# A nanobody against Pseudovibrio acylphosphatase

The target is acylphosphatase from Pseudovibrio, a small enzyme that hydrolyses acyl phosphates. The site lies mainly along one helix and a neighbouring strand.

Target sequence: MKTSHFSISGLVQGVGYRAWLHRKAELLGVSGWCKNREDGSVEVVVTGEQEKVDALLMAVQKGPSGASVKSVSLLEKVPDEVGPFRVEY

Starting nanobody: EVQLVESGGGVVQPGGSLRLSCAASGFTFSDYIMSWVRQAPGKGPEWVSSISGRGGATYYADSVKGRFTISRDNSKNTLYLQMNSLRPEDTALYYCAREWLVGFIYSDKSSQGTLVTVSS

Here is the predicted structure of the unmutated complex.
Amino acid sequence: MKTSHFSISGLVQGVGYRAWLHRKAELLGVSGWCKNREDGSVEVVVTGEQEKVDALLMAVQKGPSGASVKSVSLLEKVPDEVGPFRVEY
Amino acid sequence: EVQLVESGGGVVQPGGSLRLSCAASGFTFSDYIMSWVRQAPGKGPEWVSSISGRGGATYYADSVKGRFTISRDNSKNTLYLQMNSLRPEDTALYYCAREWLVGFIYSDKSSQGTLVTVSS
């Protein structure tokens, strides 16, 4: 099991990023959440099998076709998440 | 201390092949996404390829897809890049990096790189 906590900067709000990420997370079978931050970034926590988490991390660099990712920044360690991946508000 | 050491660069003619290696130490290699990055003279760094920690997933820049193959041997703590059908535009200093995310490439240990020159 691997847990990753990160923020995604760029043109990532209002472009379907969280919905796309939710679907990606469901397809990969990982737990966690994402939410929009006031600074315009998307904050993410993901927990799952290492290869699935790695696949998600590589995918978020591109995001959905409406997004323009400027950077992905690792954040402090957090406890493992359980249950379905969810969008937080 | 995290160390990454590249080797295998050199001078090759267009259409030729090279295999790069990156020896890793100072961390649990299989826990990390590993990447190849290149920097041509006078240009910024360009992501080339990434591989998941256990090697189950690989990703390539469009400019190298079908010609380059990333792999890893976690028992030897070594990352590889097989480069086939080389072109003059592949000329660059090649680095391996621990975890490559957009805008994140130099947040961790970088290596000195290995020079690849493709010319007649």

Numbering is sequential along each chain, with no antibody scheme. All structures and outcomes are computed rather than measured, and reflect how a prediction rates each variant's interface.

On the target helix, acidic E51 and D54 sit beside hydrophobic L57 and M58. The nanobody meets this helix with CDR1 and CDR2, while CDR3 reaches target Q61 and the strand around V72. Each variant is built on and compared with the reference, the best design so far.

## CDR2 and the acidic end of the helix

Against the reference, G53L is predicted to lose on binding by a wide margin. The backbone of binder G53 hydrogen bonds to target E51 and D54, and with leucine there the nanobody cannot be placed reliably. The loop probably runs too close to the helix to admit a side chain.

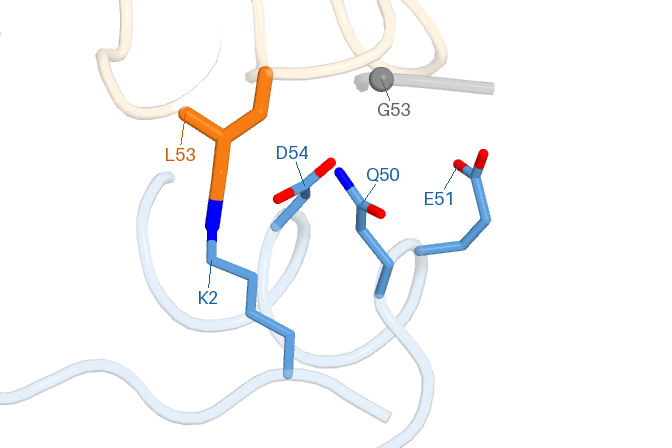
G53L near target K2, Q50, E51 and D54, with the old side chain gray, the new one orange and target residues blue. Here and below, any dashes link polar atoms that lie close in one sampled model; the text counts only contacts that most of the models share.

Predicted affinity after S52I stands below that of the reference. The serine hydrogen bonds to target E51 and rests against D54, whereas the variant has no dependable binding mode. Isoleucine removes the hydroxyl and adds bulk, and either could be responsible.

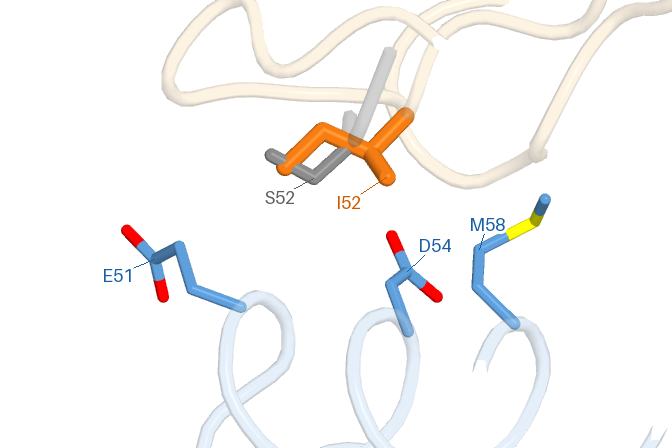
S52I beside target E51, D54 and M58.

## CDR3 between helix and strand

The W100N variant is expected to bind less strongly. Binder W100 only grazes target Q61, and the complex with asparagine is uncertain, so the contacts do not explain the loss.

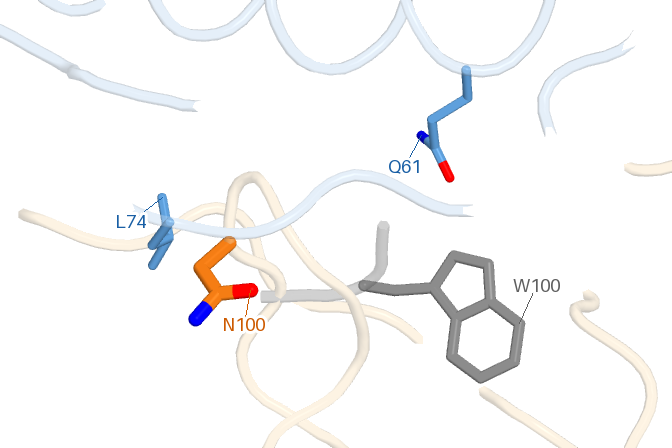
W100N laid onto the earlier design's pose, with target Q61 and L74.

Against the reference, L101D ties on predicted binding. The leucine lies against target L57 and V72, while aspartate makes no lasting contact. Binder W100 now meets target V72, which may offset the lost hydrophobic packing. The reference keeps its leucine.

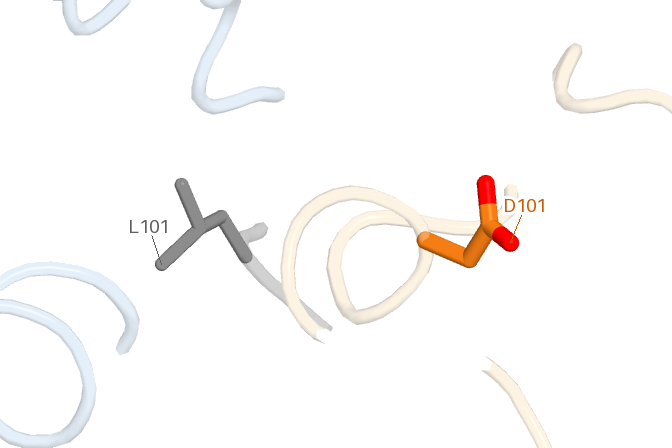
L101D, with the old binder laid onto the new pose.

## CDR2 along the helix face

Predicted affinity after S52N with Y59R falls far below that of the reference. The changes remove the serine bonded to target E51 and the ring covering target M58, and no convincing complex emerges. Their shares of the loss cannot be separated.

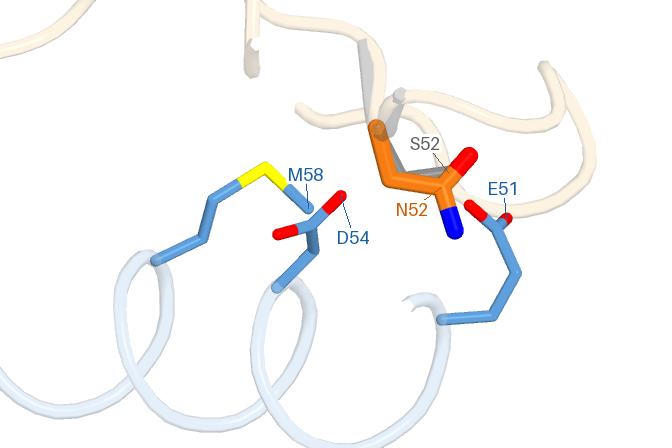
S52N laid onto the earlier design's pose, with target E51, D54 and M58.

The R54G variant is predicted to bind more strongly, and it becomes the reference. Arginine's packing against target E51 goes, but the backbone hydrogen bond to that residue stays. A positive charge looks attractive here, yet the arginine forms no salt bridge, and glycine may let the turn settle with less strain.

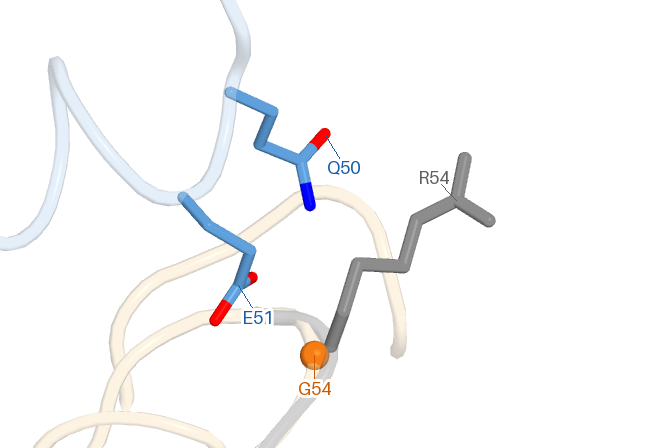
R54G beside target Q50 and E51.

Against this reference, G53M with A57M is expected to lose heavily on binding. Binder G53 bonds through its backbone to target D54, and A57 just brushes target E51, A55 and M58. With both methionines the docking is unresolved. Crowding at binder position 53 would fit the G53L result, though A57M is not tested alone.

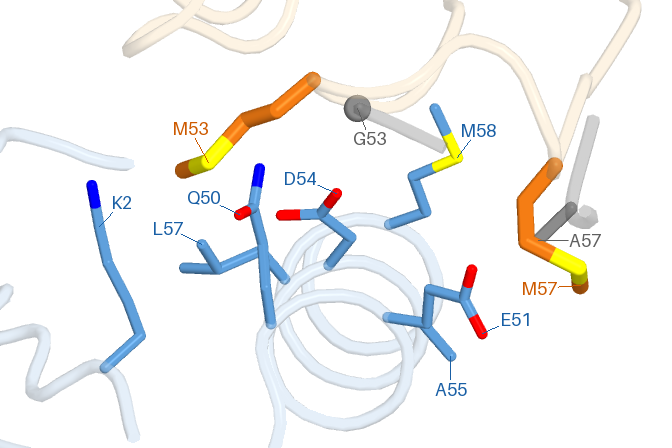
G53M and A57M among target residues including E51, D54, A55 and M58.

Predicted affinity after A57Y with W100Y stands above that of the reference, and both changes are carried forward. Where alanine hardly reaches the helix, Y57 lies against target L28, E51, K52 and A55 and hydrogen bonds to K52. Binder Y100 gives up tryptophan's packing on target Q61, while binder V102 gains packing on target V72. The added surface at position 57 is a plausible cause, but neither change is isolated.

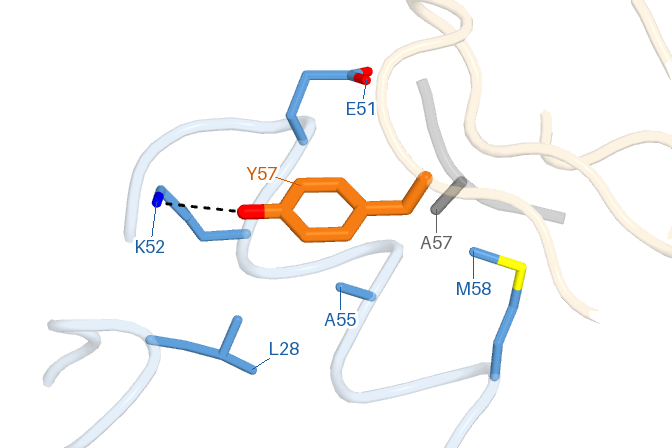
A57Y with target L28, E51, K52, A55 and M58.

The variant with S52H and G56H is predicted to bind far less strongly. Binder S52 and the backbone of G56 both hydrogen bond to target E51, and the histidine pair yields no trustworthy arrangement. Two rings may be more than this compact loop can fit around the glutamate.

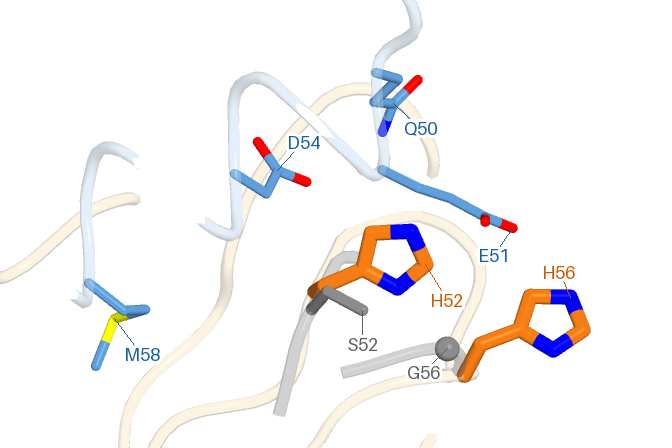
S52H and G56H near target Q50, E51, D54 and M58.

## CDR3 and the strand edge

Against the reference, V102R ties on computed binding, and it is not kept. Valine touches target V72, whereas arginine leans on target Q61, and binder L101 also loses its contact with V72. Packing seems to shift from strand to helix with no net benefit.

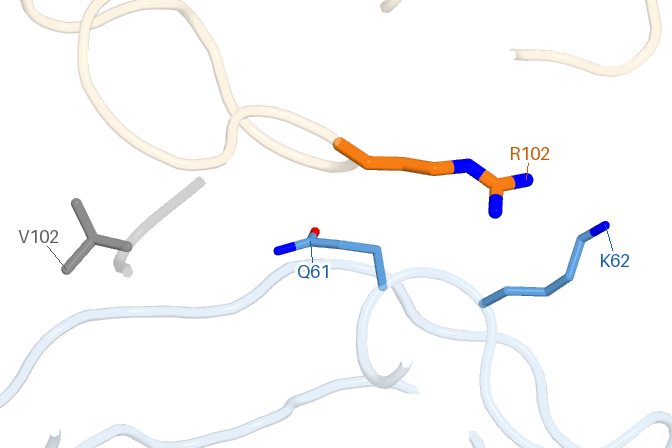
V102R near target Q61 and K62, with the old binder laid onto the new pose.

Predicted affinity after F104N rises above that of the reference, and the change is kept. Phenylalanine, which lies on target S73 and L74 in the starting design, has no stable partner by this stage. Asparagine hydrogen bonds to the backbone of target V72, a natural role for a small amide at a strand edge. Binder V102 also trades packing on V72 for a backbone hydrogen bond to target Q61.

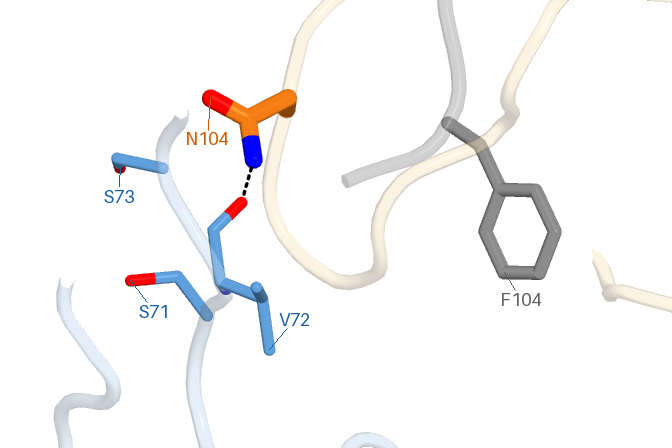
F104N beside target S71, V72 and S73, with the old binder laid onto the new pose.

The variant with D31T and N104F is expected to bind less strongly. Either residue at binder position 31 only skims target K2 and Q50. Restoring phenylalanine removes the hydrogen bond to target V72, and binder L101 comes off target L57. Given the F104N result, the reversal is the likelier cause.

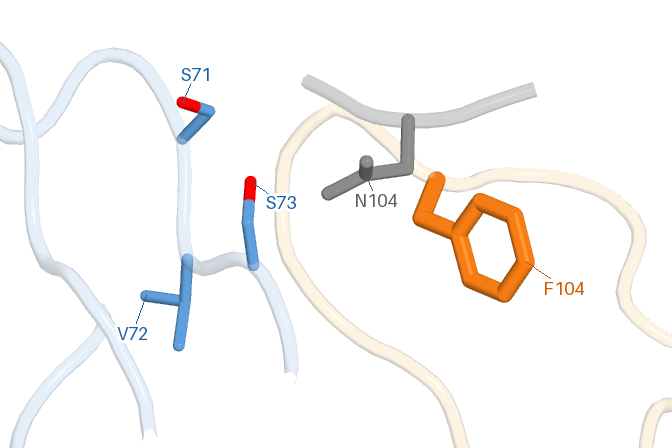
N104F beside target S71, V72 and S73.

## CDR2 and CDR3 across the site

Against the reference, S52T with V102A is predicted to lose on binding. Threonine preserves the serine's contacts with target E51 and D54. Alanine keeps the backbone bond to target Q61 and the contact with S71, but loses valine's packing on Q61 and its backbone pairing with target V72. That points toward V102A, although a cost from threonine's extra methyl cannot be excluded.

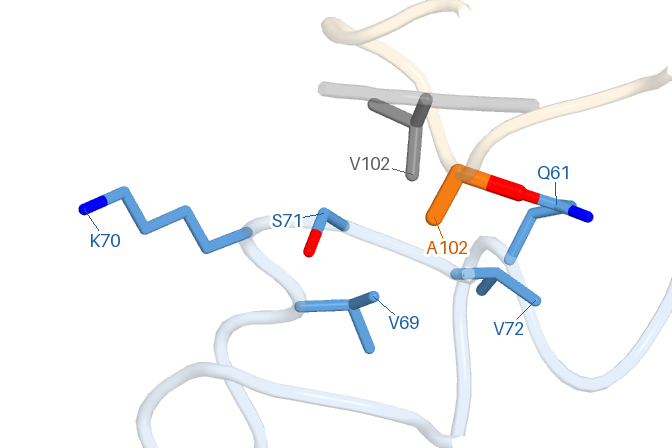
V102A with target Q61, V69, K70, S71 and V72.

Predicted affinity after G55H with V102W stands far below that of the reference. Binder G55 scarcely meets target E51, while V102 fits against target Q61 and S71 and pairs with the V72 backbone. The variant finds no well-defined position. Histidine might distort the turn, or tryptophan might push CDR3 off the strand.

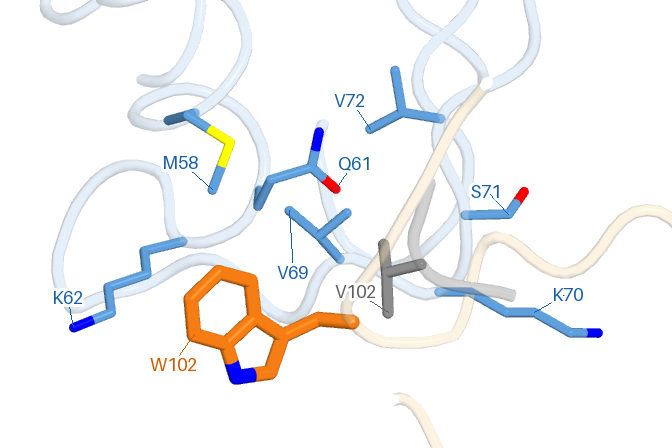
V102W among target residues including M58, Q61, S71 and V72.

## The CDR2 turn at target E51 and D54

The G53T variant is predicted to bind far less strongly. Threonine keeps the backbone bond to target D54, adds a side-chain bond to it and touches target Q50, but loses the backbone bond to target E51. Nearby, binder S30 and Y57 lose their hydrogen bonds to target Q50 and K52, and binder I33 leaves target L57. The new local contacts seem to come at the expense of the surrounding fit.

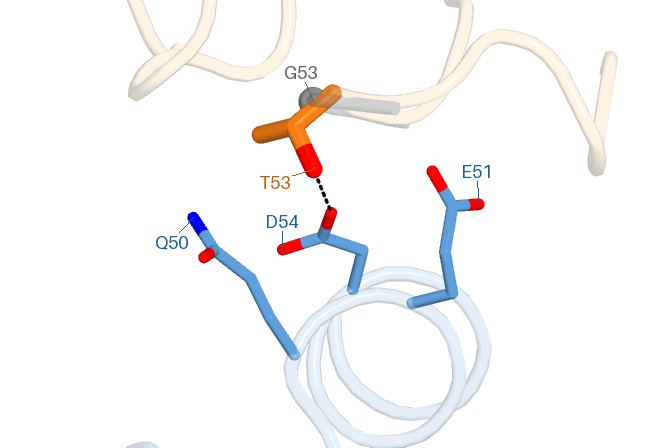
G53T with target Q50, E51 and D54.

Against the reference, S52E is expected to lose on binding by a large margin. Serine's contacts with target E51 and D54 give way to a complex too uncertain to interpret. Glutamate is longer and would bring a negative charge between those acids, so crowding and repulsion are both plausible.

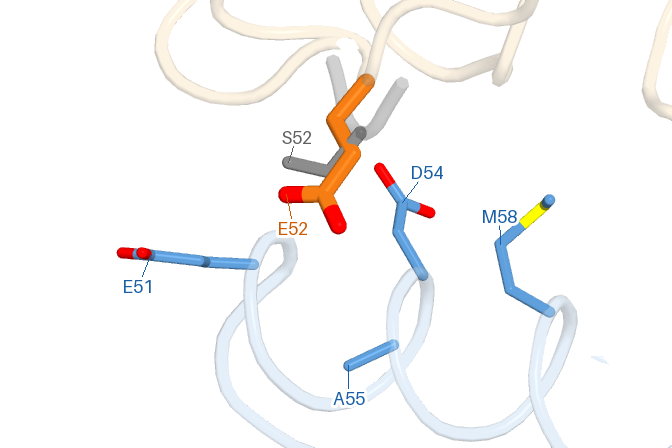
S52E near target E51, D54, A55 and M58.

## The whole interface

The best design carries R54G, A57Y, W100Y and F104N. It is predicted to bind far better than the start, with moderate confidence in the modelled interface.

Final nanobody: EVQLVESGGGVVQPGGSLRLSCAASGFTFSDYIMSWVRQAPGKGPEWVSSISGGGGYTYYADSVKGRFTISRDNSKNTLYLQMNSLRPEDTALYYCAREYLVGNIYSDKSSQGTLVTVSS

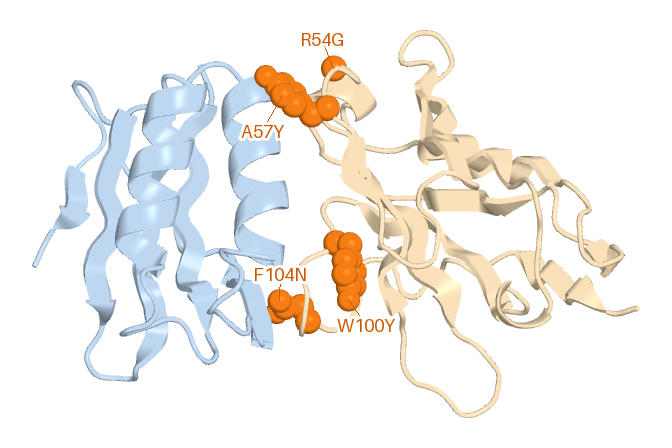
The final complex, with the target pale blue, the binder pale orange and side chains that differ from the start as orange spheres.

At target E51 and D54, the predictions favor a compact CDR2 that hydrogen bonds largely through its backbone, with a small hydroxyl at binder position 52 and glycines at 53 to 56. Further along the helix, the favored design covers target L57 and M58 with hydrophobic and aromatic side chains from binder I33, Y59 and L101. Tyrosine at binder position 57, favored in combination with Y100, adds packing and a hydrogen bond to target K52. Binder D62 and E99 form salt bridges with target K62 and K2, though no variant tests them.

At the strand, the predictions favor hydrogen bonds to the backbone of target V72, supplied by asparagine at binder position 104 and the backbone of a modestly sized V102. Charged residues at 101 or 102 bring no predicted gain. The main things to avoid are a side chain at binder position 53, bulk or negative charge at 52, asparagine in place of the aromatic ring at 100, and phenylalanine at 104.